Interviewer: The target is an RNase H type-1 domain-containing protein from Amylolactobacillus, and the sequence here may be only one domain of it. Domains of this family typically cut the RNA strand of RNA-DNA hybrids. The binder is a 90-residue minibinder.
Target sequence: MLIIKTDAAFDPVTKNASIAYVIQDFTSKRIIASNAKRINVQDNHQAEFEALIDALKYLIDHDLTESIIEILTDSKGLFLSIEKSYSKSYPAESQLITDLLSQFNLYYTKLISDKENKHAHRLAITALHKKKEDQ
Starting binder sequence: MTLEELLKEVEKLLEELKEFSNVEVDFEYFKGKGIISLKITVNINEGENLRNYRLDVSYDEDDEEEEKEVIELIKLFLEIVEIDIKELRR

Folding the sequences together gives this model.
């Protein structure tokens, strides 16, 4: 049983964006995997969808689809999209998430506060700022 | 415990959950053409606490090993939902 925490960061002035995920074992709380990277998106809401897409693809690529997954997000838009299997504003991203989730037998999603998502948030923020060093 | 006995417990719990205005439940069970299919969705809207739980399984009705795995998965699903509801209410 795995816990997935996702977050995104977006600078509306520069249009720079980043995504992050942290995947933990539910019992031990040990981090199985984490990632953070810059991404091209139009807004922070799209970035939140992309963060979960990246995490789910990791699980599928590593043959972890028999795992029970708990998805923790601070994005209400992403949560509602998962609940309804639909998004008016992000229909392509919502459809992809629905298709990826169809490979899992049991999953559940919780809307959490940003205070409860600090680790994923720090990873996203760090990735957002790395471009300053790559001049 | 058999699948039939477990499904009766599932239906009883889900009917009890429907009595709460902040909980929505959808339960689908199909047995036909050699396949058993189960789909359970629970949605919780408790103030700012939004939660969605989904179980979706299909298996060959004659595969006893798959049935045992599905029975354990259903039990775990119910446990997760019940624990979370208790935590949200106290």
């Amino acid at each position: 049983m795995l816990i997935i925490k996702t977050d995104a960061a977006f600078d509306p002035v520069t249009k720079n964006a980043s995504i992050a995920y942290v995947i933990q074992d539910f019992t031990s709380k040990r981090i199985i995997a984490s990632n953070a990277k810059r991404i091209n998106v139009q807004d922070n809401h799209q970035a939140e969808f992309e963060a979960l897409i990246d995490a789910l693809k990791y699980l599928i690529d590593h043959d972890l689809t028999e795992s029970i997954i708990e998805i923790l997000t601070d994005s209400k838009g992403l949560f509602l999209s998962i609940e309804k299997s639909y998004s008016k504003s992000y229909p392509a991203e919502s459809q992809l998430i629905t298709d990826l989730l169809s490979q899992f037998n049991l999953y559940y999603t919780k809307l959490i506060s940003d205070k409860e998502n600090k680790h994923a948030h720090r990873l996203a923020i760090t990735a957002l700022h790395k471009k300053k060093e790559d001049q | 415990m058999t699948l039939e006995e477990l499904l009766k417990e599932v239906e009883k719990l889900l009917e009890e959950l429907k009595e709460f205005s902040n909980v929505e439940v959808d339960f689908e069970y199909f047995k036909g053409k050699g396949i058993i299919s189960l789909k359970i969705t629970v949605n919780i809207n408790e103030g700012e606490n939004l939660r969605n739980y989904r179980l979706d399984v299909s298996y060959d009705e004659d595969d006893e090993e798959e049935e045992k795995e599905v029975i354990e998965l259903i039990k775990l699903f119910l446990e997760i939902v019940e624990i979370d509801i208790k935590e949200l209410r106290r």
Where does the binder sit?

Designer: Mostly along a target strand, Leu106 to Leu111, and a nearby helix that offers Lys76, Phe79, Leu80, Ile82 and Glu83. Met1, Ile68 and Asn105 add loop contacts. The binder's strand 3 pairs with the target strand through backbone hydrogen bonds from Leu50, Asn52, Arg54 and Asp56, while its helix 2 brings Leu73, Leu76, Phe77, Ile80 and Asp84. Everything here, structures and rankings alike, is a computer prediction that no experiment has checked.

Interviewer: The first mutant combines Thr2 to Asn, Arg54 to Asn and Ile71 to Val. What does it change?

Designer: Thr2 and Ile71 touch nothing on the target. Arg54, on strand 3, packs on the target's Tyr107 and hydrogen-bonds to it, and its side chain also bonds to the backbone of Glu83. Predicted affinity is essentially unchanged, so the start remains the best design so far. Asn54 keeps the packing and the backbone pairing with Tyr107 but loses the side-chain bonds. Those bonds are probably worth little here.

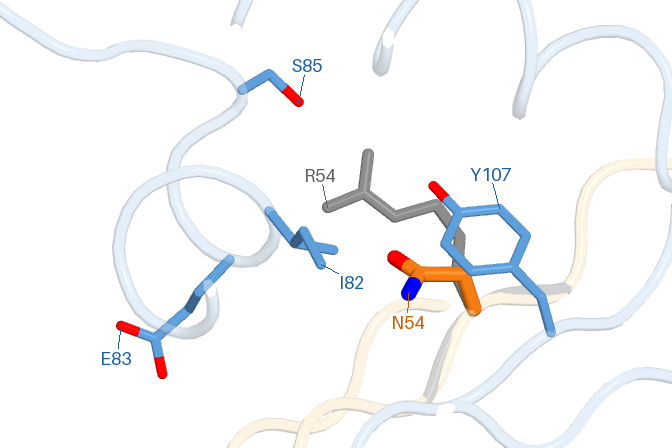
Arg54 to Asn near the target's Ile82, Glu83, Ser85 and Tyr107, with the old side chain gray, the new one orange and target residues blue. Each close-up shows one of several predicted models, with close polar atoms joined by dashes; the description keeps to bonds found in a majority of the models.

Interviewer: Next, Arg54 to Asn again, now with Gly32 to Arg on strand 1.

Designer: Gly32 has no target contact, and Arg54 starts with the same bonds as before. The calculation again sees no real difference, and the start is retained. Arg32 reaches nothing on the target, and Asn54 behaves as it did previously. A second neutral result suggests that position 54 tolerates a shorter, uncharged polar side chain.

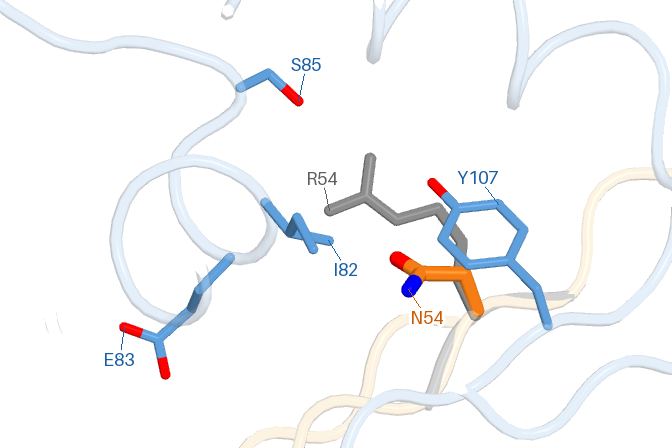
Arg54 to Asn beside the target's Ile82, Glu83, Ser85 and Tyr107.

Interviewer: Then Asn43 to Glu, Leu55 to Lys and Leu73 to Val.

Designer: Asn43, on strand 2, packs on the target's Glu83. Leu55 packs on Leu106, and Leu73 on Ile68 and Leu106. This mutant is strongly disfavored by the calculation and is dropped. The model can't place it reliably, so its new contacts can't be read. A likely problem is charge: Glu43 would face the acidic Glu83, and Lys55 would put a charge against greasy Leu106.

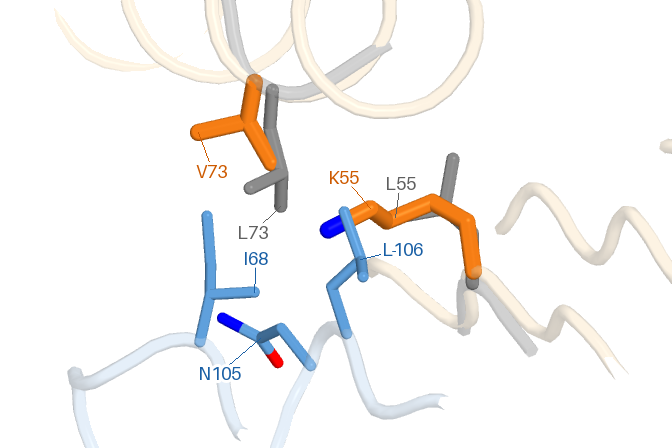
Leu73 to Val and Leu55 to Lys, laid onto the earlier design's pose, near the target's Ile68, Asn105 and Leu106.

Interviewer: What about Arg51 to Glu, Asn52 to Asp and Asp84 to Phe?

Designer: Arg51 packs on the target's Lys110 despite the matching charge. Asn52 packs on Phe79 and Glu83 and pairs with Thr109 through the backbone, and Asp84 forms a salt bridge with Lys110. Predicted affinity drops sharply, and the start stays in place. No trustworthy pose emerges. Asp52 would bring a negative charge to Glu83, while Phe84 cannot form the salt bridge; either could contribute.

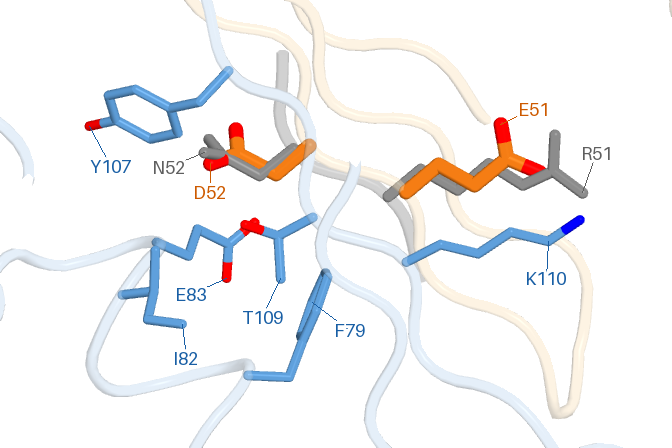
Asn52 to Asp and Arg51 to Glu near the target's Phe79, Ile82, Glu83, Tyr107, Thr109 and Lys110.

Interviewer: Now Leu50 to Arg, Asp56 to Met and Phe77 to Leu.

Designer: Leu50 packs on the target's Lys76, Phe79 and Leu111, Phe77 packs on Leu106, and Asp56 pairs with Asn105 through the backbone. The mutant ranks lower, so none of its swaps is kept. Arg50 gains a salt bridge with Glu83 but sits near the like-charged Lys76. Met56 adds packing on Ser102, and Leu77 still meets Leu106, yet Leu73 loses its contacts with Ile68 and Leu106. The new salt bridge probably doesn't repay the lost greasy packing.

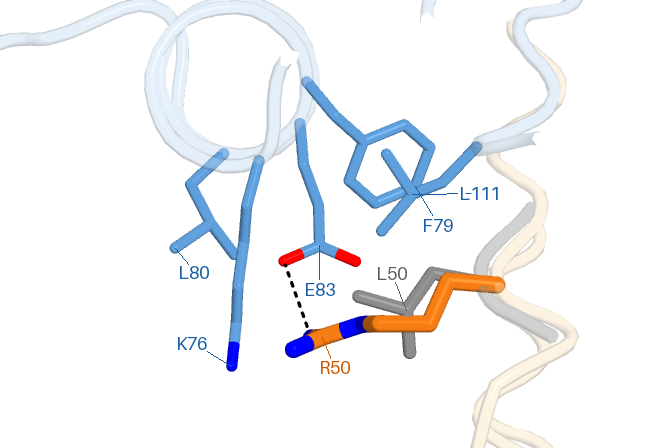
Leu50 to Arg near the target's Lys76, Phe79, Leu80, Glu83 and Leu111.

Interviewer: Next come Arg51 to Val, Arg54 to Glu and Leu55 to Met.

Designer: These three neighbors on strand 3 touch the target's Lys110, Tyr107 with Glu83, and Leu106, respectively. The swaps are predicted to diminish binding severely, and the start carries on. The interface is no longer predicted with confidence. Glu54 would place a negative charge near Glu83, a plausible cause, though the other two swaps can't be cleared.

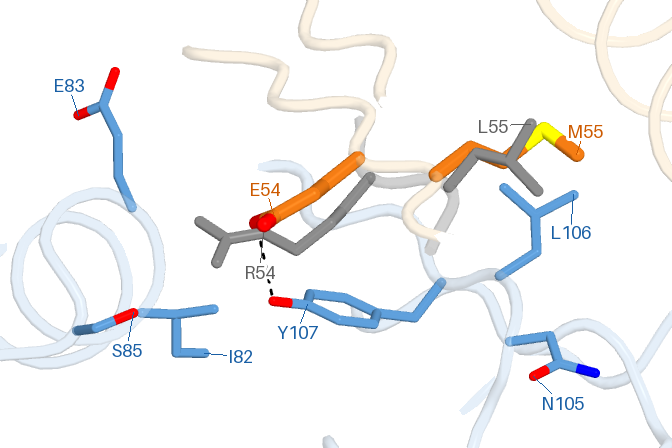
Arg54 to Glu and Leu55 to Met near the target's Ile82, Glu83, Ser85, Asn105, Leu106 and Tyr107.

Interviewer: Arg54 to Asn returns, joined by Asn49 to Phe and Asp56 to Ala.

Designer: Asn49 touches nothing on the target, Arg54 has its usual bonds to Tyr107 and Glu83, and Asp56 contributes its backbone pairing with Asn105. Predicted affinity increases, making this the best design so far, with all three swaps carried forward. Ala56 keeps the pairing, and Phe49 still makes no contact. Elsewhere, Asn45 now bonds to Glu83, and Arg51 to the backbone of Leu111. Since Asn54 was neutral in other company, the gain probably needs Phe49, Ala56 or the combination.

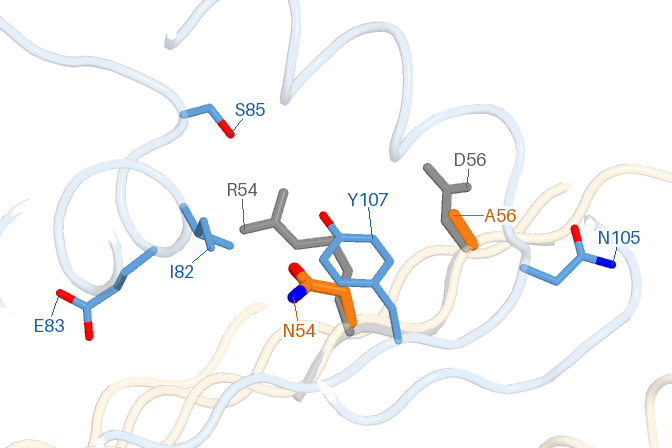
Arg54 to Asn and Asp56 to Ala near the target's Ile82, Glu83, Ser85, Asn105 and Tyr107.

Interviewer: On that background, Tyr53 to Asp and Leu76 to Gln.

Designer: Tyr53, on strand 3, packs on the target's Tyr108; Leu76, on helix 2, packs on Ile68. The calculation disfavors the pair by a wide margin, and neither is kept. Both new residues still touch their old partners, but Leu50 loses Lys76 and Asn45 loses Glu83. Asp53 lacks the aromatic ring and Gln76 is polar against a greasy isoleucine, so both contacts are probably poorer.

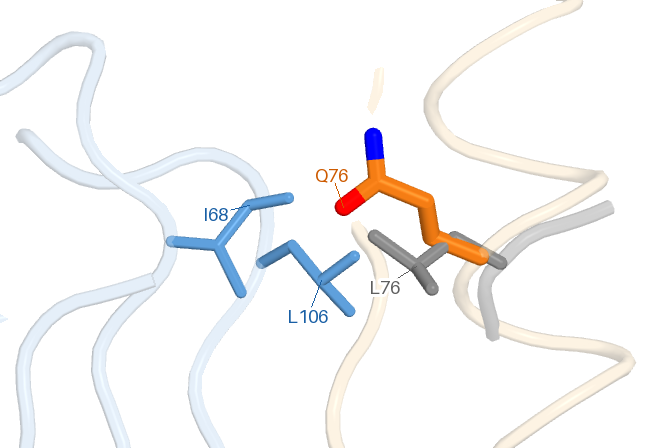
Leu76 to Gln beside the target's Ile68 and Leu106.

Interviewer: Tyr53 to Gln, then, with Asp84 to Met.

Designer: Tyr53 still packs on Tyr108 beforehand, while Asp84 only grazes Lys110 in this background. The mutant ranks far lower and is set aside. The model gives no dependable view of its interface. Losing the aromatic ring at 53 is a reasonable suspect, but Met84 also removes a negative charge near Lys110.

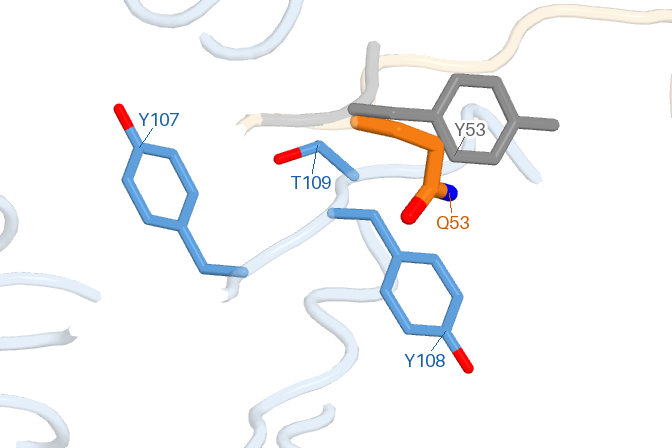
Tyr53 to Gln, laid onto the earlier design's pose, near the target's Tyr107, Tyr108 and Thr109.

Interviewer: Consider Arg51 to Ile, Asn54 to Met and Leu55 to His.

Designer: Arg51 packs on the target's Lys110 and bonds to the backbone of Leu111. Asn54 packs on and pairs with Tyr107, and Leu55 packs on Leu106. Predicted affinity is much lower, so the best design so far is unchanged. The binding pose is too uncertain to interpret. His55 would be a more polar partner for Leu106, which may hurt, but the three effects can't be separated.

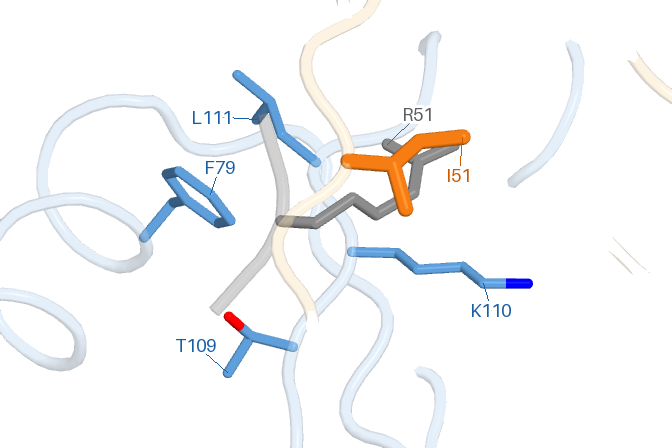
Arg51 to Ile near the target's Phe79, Thr109, Lys110 and Leu111.

Interviewer: Next, Ser21 to Glu and Asn45 to His.

Designer: Ser21 lies in a loop away from the target, and Asn45, on strand 2, hydrogen-bonds to Glu83. Binding is predicted to weaken, and both swaps are discarded. Yet His45 keeps that bond and adds packing on Glu83, while Glu21 touches nothing. The contacts don't explain the decline.

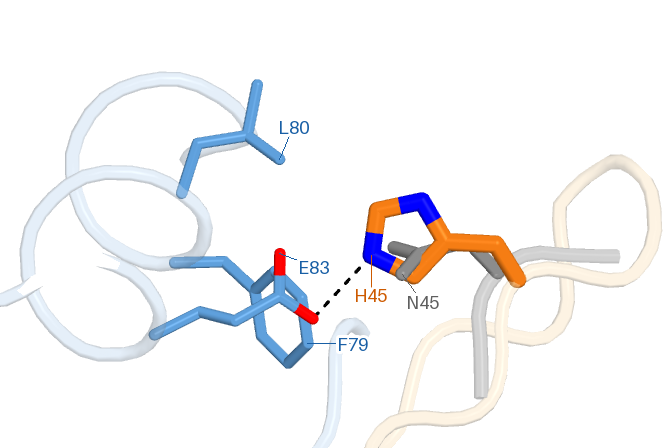
Asn45 to His near the target's Phe79, Leu80 and Glu83.

Interviewer: And Lys12 to Glu with Arg51 to Gly?

Designer: Lys12, on helix 1, makes no contact. Arg51 packs on Lys110 and bonds to the backbone of Leu111. The mutant is favored by the calculation and becomes the best design so far, with both swaps retained. Gly51 makes only slight contact with Phe79 and Thr109, but Phe49 now packs on Lys110 and Ile80 on Met1. Asn45 loses its bond to Glu83. Removing a positive charge beside Lys110 may help, though Glu12 shares the change.

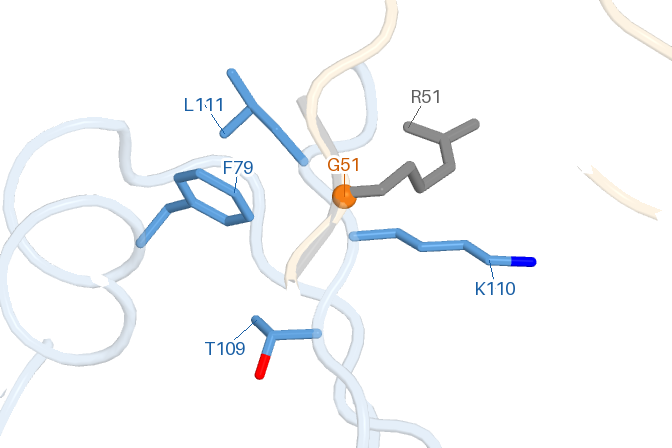
Arg51 to Gly near the target's Phe79, Thr109, Lys110 and Leu111.

Interviewer: Now Gly51 to Arg and Ala56 to Asp, which restore two starting residues, plus Ser37 to Thr.

Designer: Gly51 has its slight contacts, Ala56 pairs with Asn105 through the backbone, and Ser37 touches nothing. Predicted affinity falls steeply, so Gly51 and Ala56 stay. Arg51 is again close to Lys110, and Phe49 loses its packing there. Asn52 also loses Glu83, and Ile80 loses Met1. Restored charge repulsion at Lys110 fits this result, but Asp56 returns at the same time.

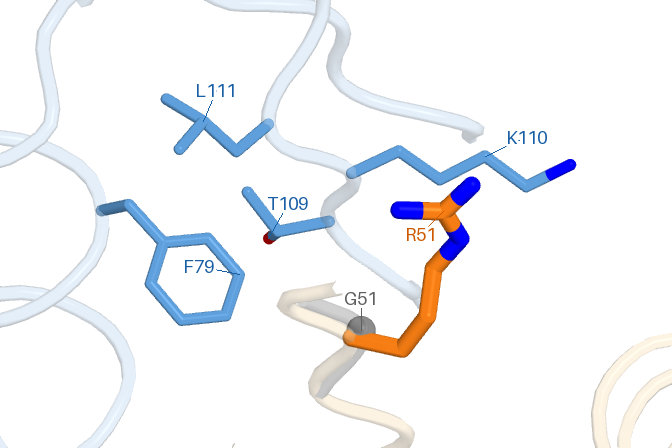
Gly51 to Arg near the target's Phe79, Thr109, Lys110 and Leu111.

Interviewer: Asn45 to His comes back, with Asn22 to Gly and Glu69 to Lys.

Designer: None of the three original residues touches the target in this background. Predicted affinity is higher, and this mutant, with all its swaps, is now the best design so far. His45 bonds to and packs on Glu83, and the backbone of Ala56 gains a further bond to Asn105. A polar histidine plausibly suits acidic Glu83, but its earlier appearance in a weaker mutant means it can't take sole credit.

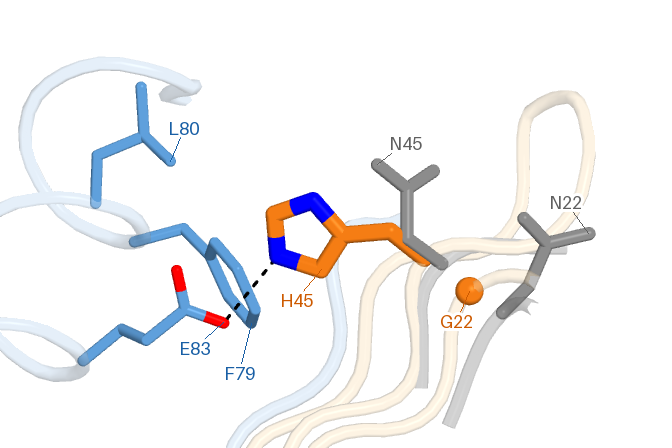
Asn45 to His and Asn22 to Gly near the target's Phe79, Leu80 and Glu83.

Interviewer: Asn52 to Ser, Tyr53 to Ala and Leu55 to Asn come next.

Designer: Asn52 packs on Phe79 and Glu83, Tyr53 on Tyr108, and Leu55 on Leu106. Together the swaps are predicted to cut binding drastically, and they are rejected. No contacts can be read with confidence. Ala53 is much smaller than tyrosine, and Asn55 is polar where leucine met leucine, so lost packing is the likely cause.

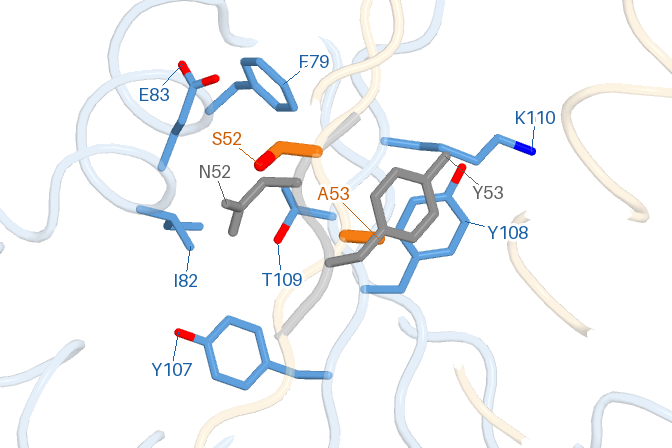
Asn52 to Ser and Tyr53 to Ala near the target's Phe79, Ile82, Glu83, Tyr107, Tyr108, Thr109 and Lys110.

Interviewer: How about Tyr53 to Phe and Phe77 to Met?

Designer: Tyr53 packs on the target's Tyr108, and Phe77 on Leu106. The mutant ranks far lower, leaving the best design so far untouched. Phe53 packs on both Tyr108 and Leu106, but Met77 has only a light touch on Leu106. Leu50 loses Lys76, although Asp84 gains contacts with Tyr108. Weaker packing from Met77 may contribute, but the contacts hardly account for so large a fall.

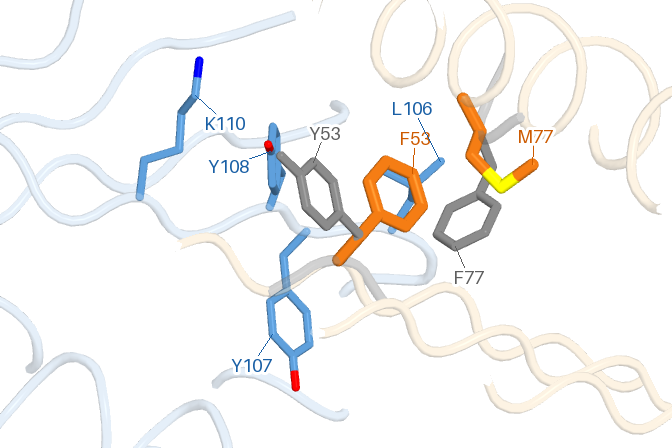
Tyr53 to Phe and Phe77 to Met near the target's Leu106, Tyr107, Tyr108 and Lys110.

Interviewer: Then Asn43 to Lys, Tyr53 to Ile and Phe77 to Tyr.

Designer: Asn43 packs on Glu83, Tyr53 on Tyr108, and Phe77 on Leu106. The trio is heavily disfavored, and none is adopted. All three new residues keep those partners, but Leu50 loses Lys76, and Asp84 trades its salt bridge with Lys110 for a hydrogen bond to Tyr108. Losing that charge pairing may matter, as may the missing ring at 53.

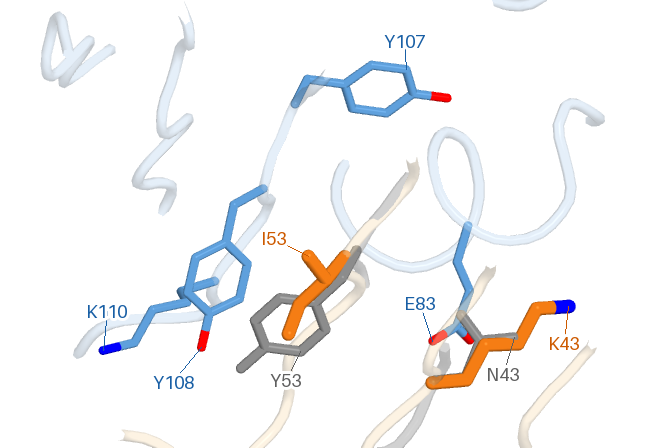
Tyr53 to Ile and Asn43 to Lys near the target's Glu83, Tyr107, Tyr108 and Lys110.

Interviewer: And Glu11 to Arg, Leu88 to Ile and Arg89 to Leu?

Designer: Glu11 is on helix 1, the other two are on helix 2, and none touches the target. Predicted affinity holds steady, so the best design so far stands. The new residues make no contact either, which probably explains the flat result.

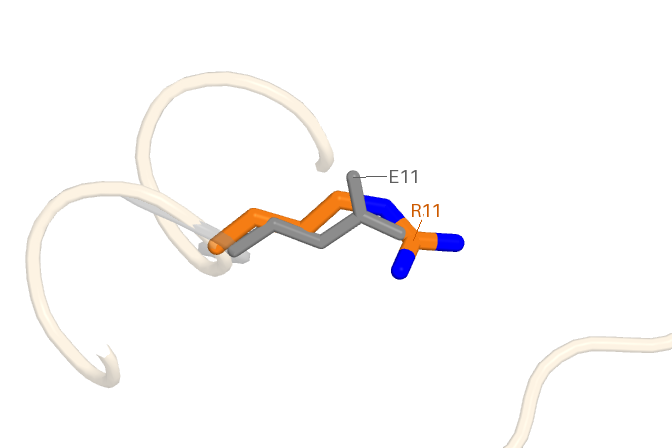
Glu11 to Arg, with no target residue close enough to be drawn.

Interviewer: Which design ends up on top?

Designer: The mutant that brought in His45, Gly22 and Lys69. It also carries Glu12, Phe49, Gly51, Asn54 and Ala56, and its predicted affinity is far higher than the start's.
Final binder sequence: MTLEELLKEVEELLEELKEFSGVEVDFEYFKGKGIISLKITVNIHEGEFLGNYNLAVSYDEDDEEEEKKVIELIKLFLEIVEIDIKELRR

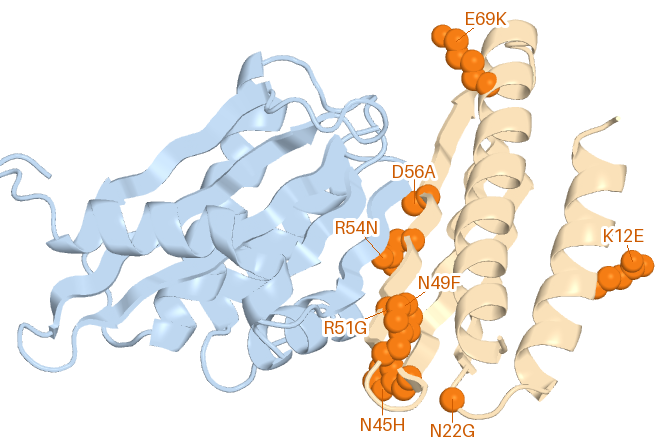
The whole final complex, with the target pale blue, the binder pale orange and side chains that differ from the start shown as orange spheres.

Interviewer: So what does this target want from a binder?

Designer: The predictions favor a strand that pairs with target residues 105 to 111, backed by a greasy helix. Leu50 and Leu55 supply packing on strand 3, and Leu73, Leu76 and Phe77 supply it on helix 2. Every mutant that changes one of them ranks lower, though always with other swaps present. Tyr53 looks equally demanding: Asp, Gln, Ala, Phe and Ile all appear in much weaker mutants, so keeping tyrosine is the safer choice.

Charge needs matching. Near the target's Glu83, the predictions favor neutral polar residues at 43 and 52, and added acids there look risky. His45 is promising but depends on its background. Near Lys110, Asp84 is worth keeping, while position 51 does best as glycine, with Phe49 alongside. Simply removing Arg51's charge isn't enough, since Val and Ile appear in failing combinations.

Asn54 is well tolerated, and Ala56 fits the best design while its backbone holds Asn105. Positions far from the target, such as 2, 11, 32, 71, 88 and 89, offer little predicted gain from the swaps tried.